# A helical minibinder against a Bacillota long-chain-fatty-acid–CoA ligase

The binder covers a mixed surface on this long-chain-fatty-acid–CoA ligase from Bacillota. At one end lies a hydrophobic patch built largely from strands, beside it an acidic cluster, and beyond that a rim of helices and loops. All structures and binding effects described here are computed predictions, not experimental measurements.

Target sequence: MIVVDEHGNRCADEQAGEILIHGPILMDGYDGLRDADPFVSMDGKRYFRSADIGKIDANGNLVVLYRRDHLLKINGYFVDPHEIEDAVLSLPDIKEAIALQDEEGRLCLIVSVKQHKRQEDIKKEITGPLETLDRWYRPKRILLIHEFPKNEMKKTDRNALKRLINSRPNGLLAEWSL

Starting binder, 78 residues: MSKEVLIEVLKILLDLVKNNNVDLYIIRRWIARSLRKYYFKEGPESYKKIKSKVEELQDTKDKDEFIKILEEIIKKLE

Predicted complex (target, then binder):
Amino acid sequence: MIVVDEHGNRCADEQAGEILIHGPILMDGYDGLRDADPFVSMDGKRYFRSADIGKIDANGNLVVLYRRDHLLKINGYFVDPHEIEDAVLSLPDIKEAIALQDEEGRLCLIVSVKQHKRQEDIKKEITGPLETLDRWYRPKRILLIHEFPKNEMKKTDRNALKRLINSRPNGLLAEWSL
Amino acid sequence: MSKEVLIEVLKILLDLVKNNNVDLYIIRRWIARSLRKYYFKEGPESYKKIKSKVEELQDTKDKDEFIKILEEIIKKLE
Repeated sequence: MIVVDEHGNRCADEQAGEILIHGPILMDGYDGLRDADPFVSMDGKRYFRSADIGKIDANGNLVVLYRRDHLLKINGYFVDPHEIEDAVLSLPDIKEAIALQDEEGRLCLIVSVKQHKRQEDIKKEITGPLETLDRWYRPKRILLIHEFPKNEMKKTDRNALKRLINSRPNGLLAEWSL
Repeated sequence: MSKEVLIEVLKILLDLVKNNNVDLYIIRRWIARSLRKYYFKEGPESYKKIKSKVEELQDTKDKDEFIKILEEIIKKLE
């Protein structure tokens, strides 16, 4: 495995860049269709693009650099809430998704939908993608709300969301667990 | 991610696990993202065929068992 900068040049030790993983060529024939996501070709080698930023430290160890101030601590594991949010945001019916912890430390996923839909249909749609996550990434609480609260700048009000998940407000359409 | 692309990705990650001291937590993260892309591309019925083996993989802490289960997932896809 190697780490590359934004120009595709190999990073020095301790330098942050995209983590690329070289594997054997496993398929015969023309591989031009393989130079798109998730692959890249460089110097006659084929790499899997991890889509993670990392570095090789002074001891030769891989260090994955997470998005620092957004990480959640769940039962001794670090959880990137974007992994959970992205699992459902690819669904066409989902408008917004935010993963947070409640006051009891439970992992919560709050979702809203673009158009009115039966709550059981929404539950069915999001369960499959969430089950591709490792177990410590899976929400204990999934909350369907009509709309996400907005601040004066028309951005999601995360403090209002935190209050919502701890108070069981009138805006909650449904709640379930996996 | 098509089935053929997923197989190639899983073989690359399998080789990485066999030949390196990379933390399995990191490998699981890349597998999970790839499985999600497969789910969206090929649909829930295609994913269902490997779901129980994926859950075994997620429950395994032992590296040798992880390798064995990952090989079984690849074989089910092929």

Binder helix 1 and W30 of helix 2 lie over the target's hydrophobic I21, F39 and F48. Binder R29 and R33 face the acidic cluster, target D52, D80 and E83, while helix 3 runs along target residues E131 to R138. Every substitution is in the binder, and each mutant is made from, and compared with, the best design so far.

## 1. R36→I and Q58→F

Together, R36→I and Q58→F are predicted to leave binding about the same. The binder shifts: I36 meets target L71 and F78 to D80, whereas R36 lay against A87. F58 also finds target F78, giving up the glutamine's hydrogen bonds to the rim. The rearrangement brings no net gain and is not kept.

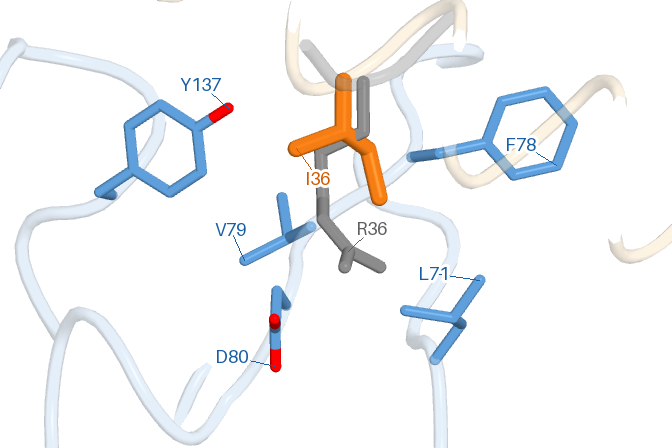
R36→I near target L71, F78, V79 and D80, with the old binder overlaid on the new pose; the old side chain is gray, the new one orange and target residues blue. Only one of the repeated predictions is pictured each time, with dashes for its possible hydrogen bonds; some don't hold up in repeat predictions, and the text doesn't count them.

## 2. R33→D and E55→Q

The pair R33→D and E55→Q is predicted to impair binding severely, and no reliable pose emerges. R33 had formed salt bridges with target D52 and E83 and a hydrogen bond to the S50 backbone. An aspartate among those acids probably brings repulsion, though its effect cannot be separated from that of Q55.

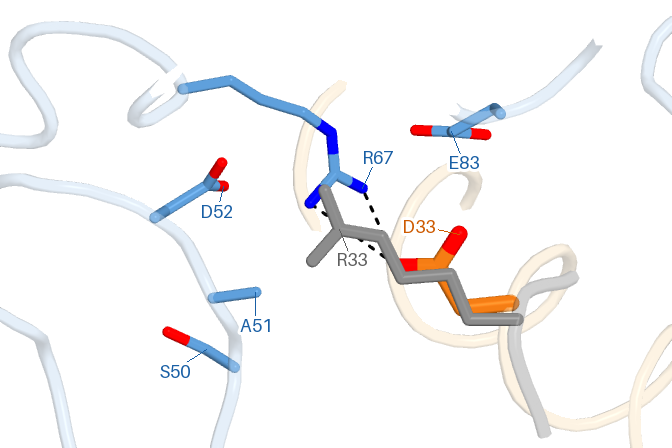
R33→D with target S50, D52, R67 and E83.

## 3. A32→S

A32→S is predicted to improve binding. The alanine in helix 2 only grazed target T132, whereas the serine hydrogen-bonds to its backbone. A small hydroxyl seems well suited to this exposed stretch of main chain. This becomes the best design so far.

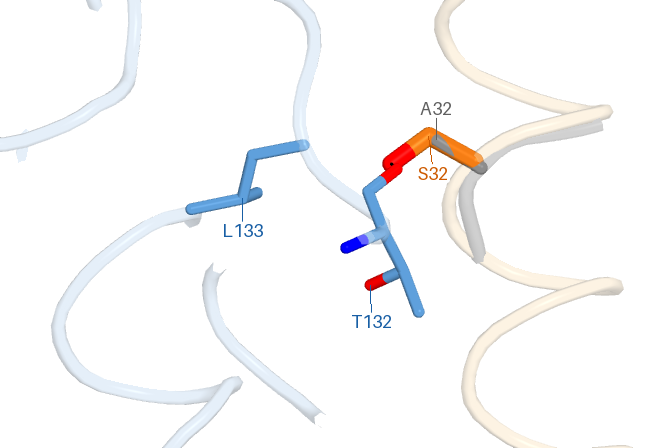
A32→S with target T132 and L133.

## 4. V5→S

V5→S is predicted to be harmless, but no help. Valine rests against target P38 and F39, which serine hardly reaches, suggesting that this contact near the start of helix 1 contributes little. V5 stays.

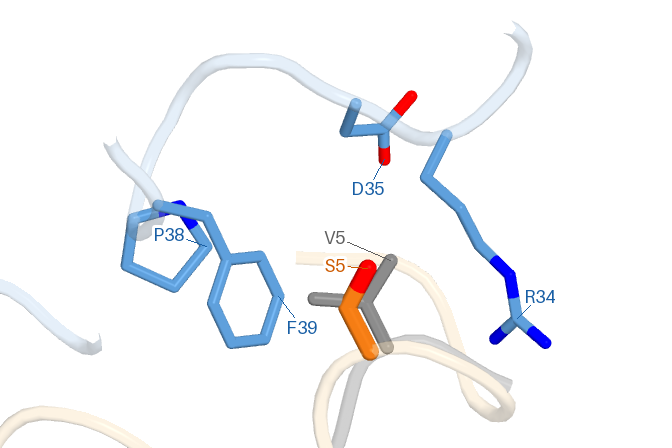
V5→S with target P38 and F39.

## 5. S34→Q

Predicted binding is essentially unchanged by S34→Q. The longer side chain makes fuller contact with target F48, but binder R29 loses its salt bridge to target D80. Gain and loss may cancel, and S34 is retained.

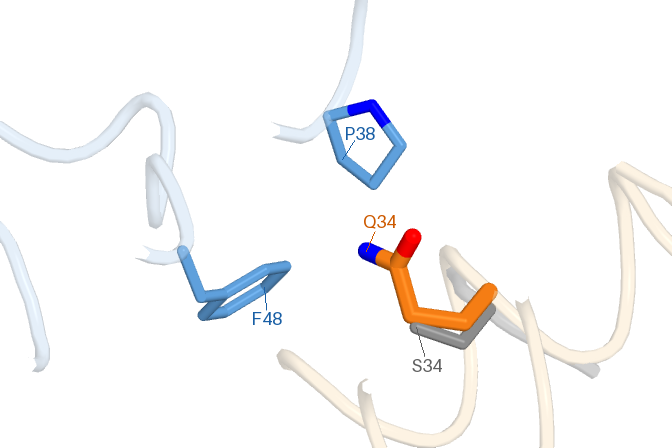
S34→Q with target P38 and F48.

## 6. M1→E, L13→I, R33→L and R36→L

Combining M1→E, L13→I, R33→L and R36→L is predicted to destabilize the complex greatly, leaving no trustworthy pose. Binder M1 had touched target P38, L13 had touched F48, and R36 had touched A87 and T132. Losing R33's salt bridges again is the likeliest cause, since leucine cannot pair with acids, but no substitution is isolated here.

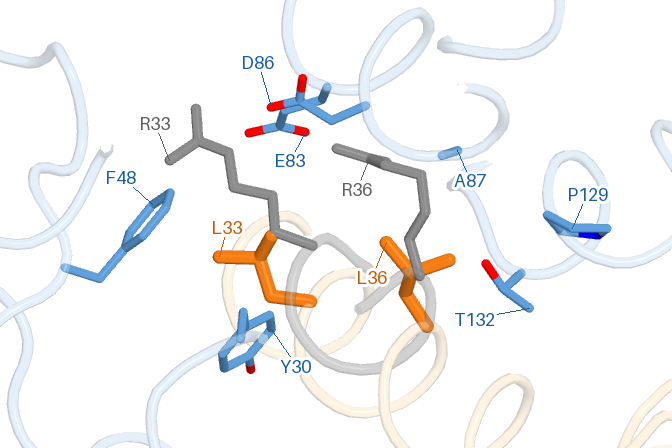
R36→L and R33→L with target F48, E83, D86, A87 and T132.

## 7. V5→I and K11→F

V5→I with K11→F is predicted to be neutral. Isoleucine keeps the valine's contacts with target P38 and F39, and phenylalanine reaches target L26 where lysine had no stable partner. Extra hydrophobic bulk here on helix 1 appears to add little, so neither is kept.

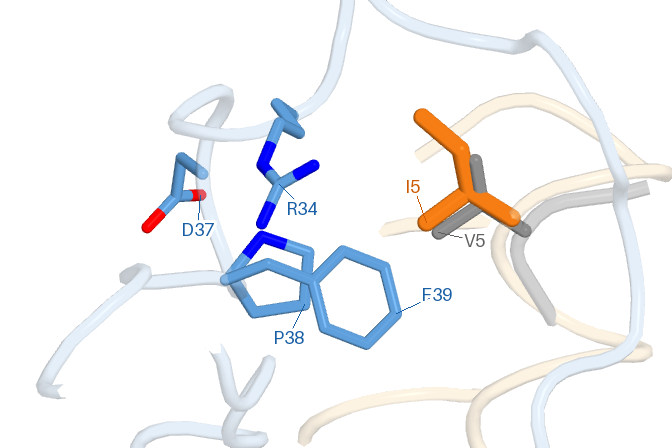
V5→I with target D37, P38 and F39.

## 8. S32→Q and Q58→Y

S32→Q and Q58→Y together are predicted to stabilize the complex. Q32 trades the serine's hydrogen bond to the target T132 backbone for one to the D134 backbone, and lies against L133 and Y137. Y58 gives up the glutamine's bonds to target E131, L133 and R138, but bonds to the T132 backbone and covers L133 and D134.

Both side chains plausibly suit the rim because they combine a polar tip with surface for packing. Their separate contributions are unknown, and both enter the best design so far.

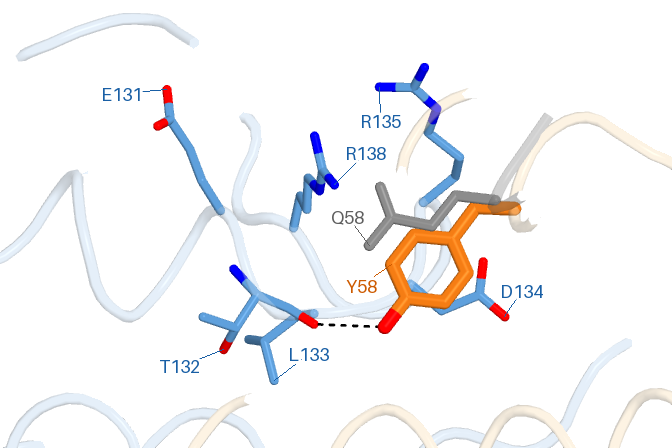
Q58→Y with target T132, L133, D134 and R138.

## 9. L35→N

L35→N is predicted to be harmful. Both side chains merely brush target T132, so the direct contacts do not explain the result. Binder Y25 and R29 lose contacts with target aromatic residues, perhaps because the leucine helps hold helix 2 in place. L35 stays.

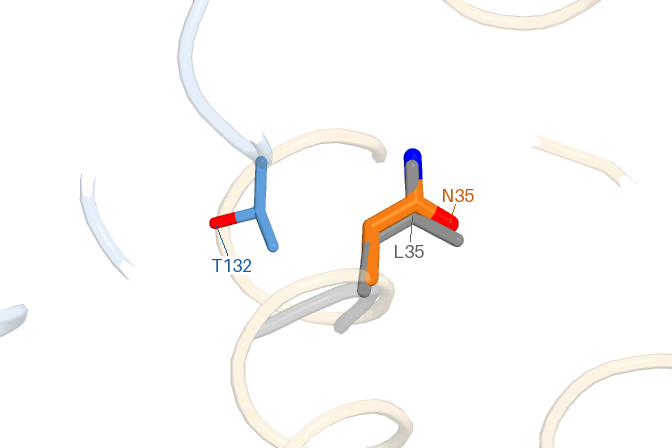
L35→N with target T132.

## 10. I12→V, Q32→I, R36→D and E55→Q

A large loss of binding is predicted for I12→V, Q32→I, R36→D and E55→Q. The pose shifts, and V12 stays on the hydrophobic patch, exchanging target F48 for F39. The other three lose steady contact. Gone are Q32's backbone hydrogen bond, R36's contact with target D86 and A87, and the salt bridges that E55 makes in this background with target R135 and R138. The damage may well be shared.

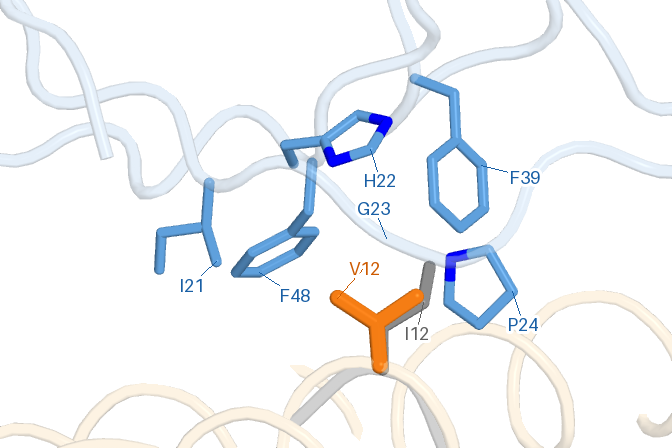
I12→V with target I21, G23, F39 and F48, the old binder overlaid on the new pose.

## 11. V5→A

V5→A makes no appreciable difference to predicted binding. Like serine, alanine largely withdraws from target P38 and F39, reinforcing the impression that this position is tolerant. The mutant is set aside.

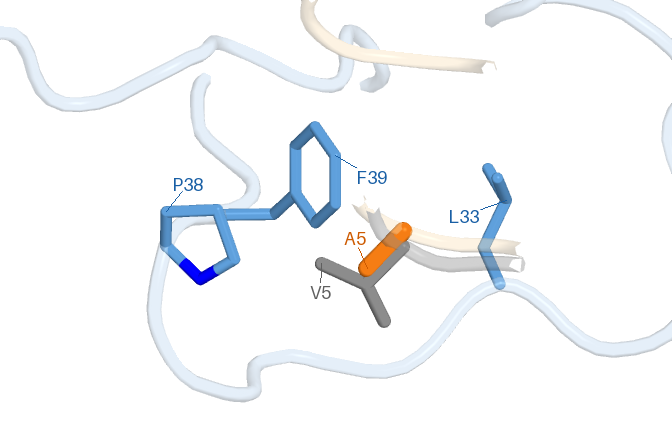
V5→A with target P38 and F39.

## 12. K11→E

The charge reversal K11→E is predicted to be harmless. Neither side chain holds a lasting contact with the target, which probably explains the indifference. Lysine is retained.

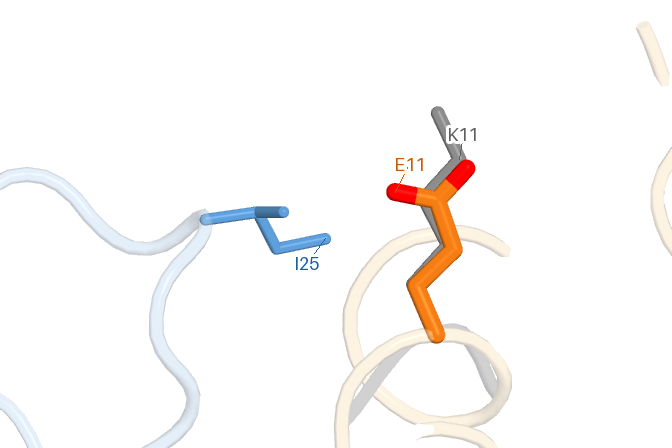
K11→E with target I25.

## 13. L35→I, F40→I, Y47→L and E55→Q

As a group, L35→I, F40→I, Y47→L and E55→Q are predicted to impair binding. Position 35 remains marginal, but I40 scarcely reaches the surface that phenylalanine covered, target A87, S90, L91 and P129. L47 loses the tyrosine's hydrogen bond to the target E131 backbone, and Q55 replaces salt bridges with a hydrogen bond to R138. Lost aromatic coverage is a plausible, unisolated cause, and none is kept.

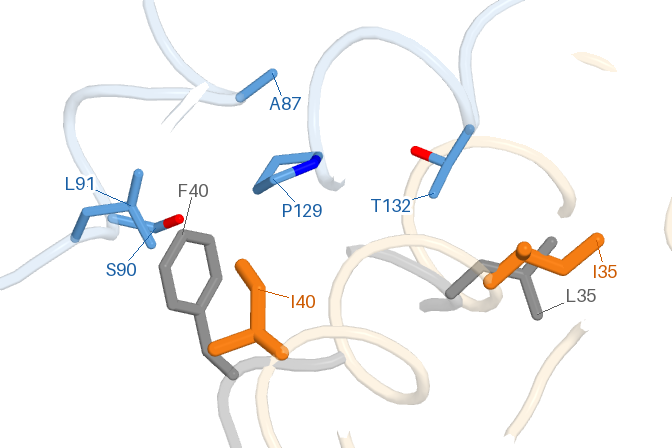
F40→I and L35→I with target A87, S90, L91, P129 and T132.

## 14. R28→H and Y58→N

R28→H with Y58→N is predicted to destabilize the complex strongly. Both original residues lay against target D134. Histidine now makes no steady contact, and asparagine only skims D134, without the tyrosine's bond to the T132 backbone. The shorter side chains seem unable to span the gap to the rim, and binder Y25 also loses contacts.

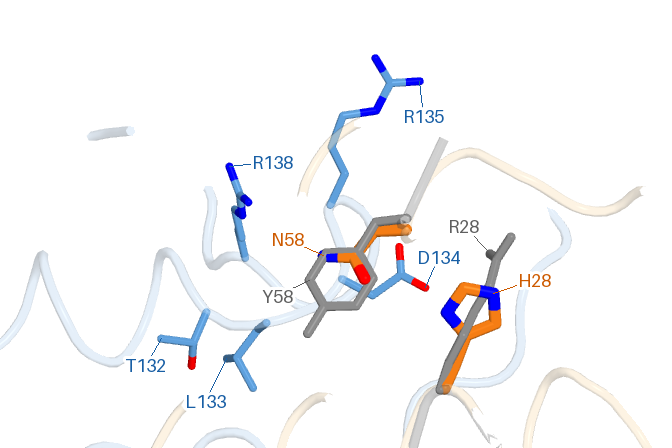
Y58→N and R28→H with target T132, L133 and D134.

## 15. L16→F and E55→V

Binding is predicted to suffer with L16→F and E55→V. F16 meets the same target residues as leucine, M1 and I21, while V55 forfeits the salt bridges to target R135 and R138. A nonpolar residue may fit poorly beside those arginines, although the larger ring could also be responsible. Neither is carried forward.

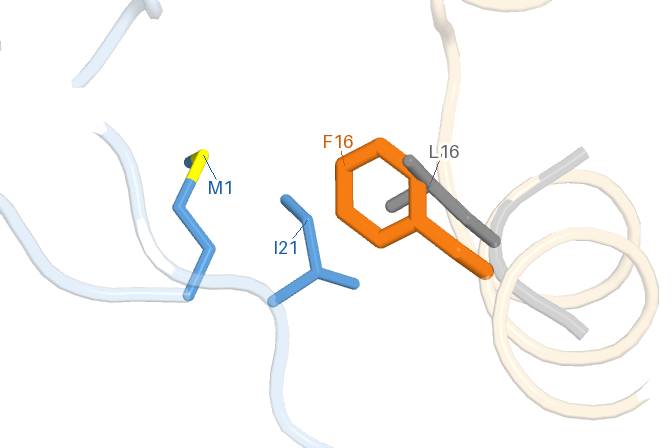
L16→F with target M1 and I21.

## 16. V5→A, R36→T, Y47→F and E55→N

The combination of V5→A, R36→T, Y47→F and E55→N is predicted to be helpful. T36 leaves target D86, keeps A87 and gains a hydrogen bond to T132. F47 lies against target E131 and T132 without the tyrosine's backbone bond, and N55 hydrogen-bonds to R138 in place of the salt bridges.

A5 again loosens contact with target P38 and F39. It was neutral alone, so the gain probably comes from among the other three. All four are kept.

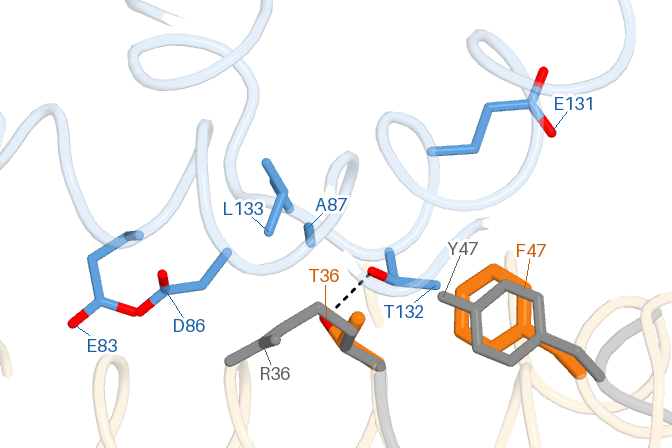
R36→T and Y47→F with target D86, A87, E131 and T132.

## The final design

Mutant 16 is the best overall, with a confidently modelled interface and much better predicted binding than the start. It carries V5→A, A32→Q, R36→T, Y47→F, E55→N and Q58→Y.

Final sequence: MSKEALIEVLKILLDLVKNNNVDLYIIRRWIQRSLTKYYFKEGPESFKKIKSKVNELYDTKDKDEFIKILEEIIKKLE

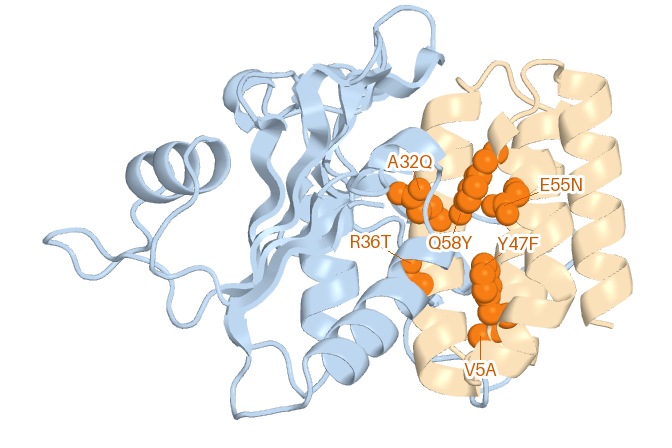
The final complex, with the target pale blue, the binder pale orange and side chains that differ from the start as orange spheres.

## What this target wants

The predictions favor positive charge facing target D52, D80 and E83, supplied by binder R29 and R33. Binder V9, I12, L13, L16 and W30 provide nonpolar cover for the patch around target I21, F39 and F48. Several of these, like R29, were never varied, so their importance is inferred from contacts.

The predicted gains center on the rim around target T132 to D134. It favors hydrogen-bonding side chains at binder positions 32, 36 and 58, ending here as glutamine, threonine and tyrosine. Aromatic rings at 40 and 47 cover neighboring surface, and a polar residue at 55 meets target R138, apparently without needing a charge.

The models argue against asparagine at binder position 35 and, from combined substitutions only, against replacing R33, shrinking F40, or shortening R28 and Y58 together. Positions 5 and 11 tolerate varied side chains but offer no predicted gain.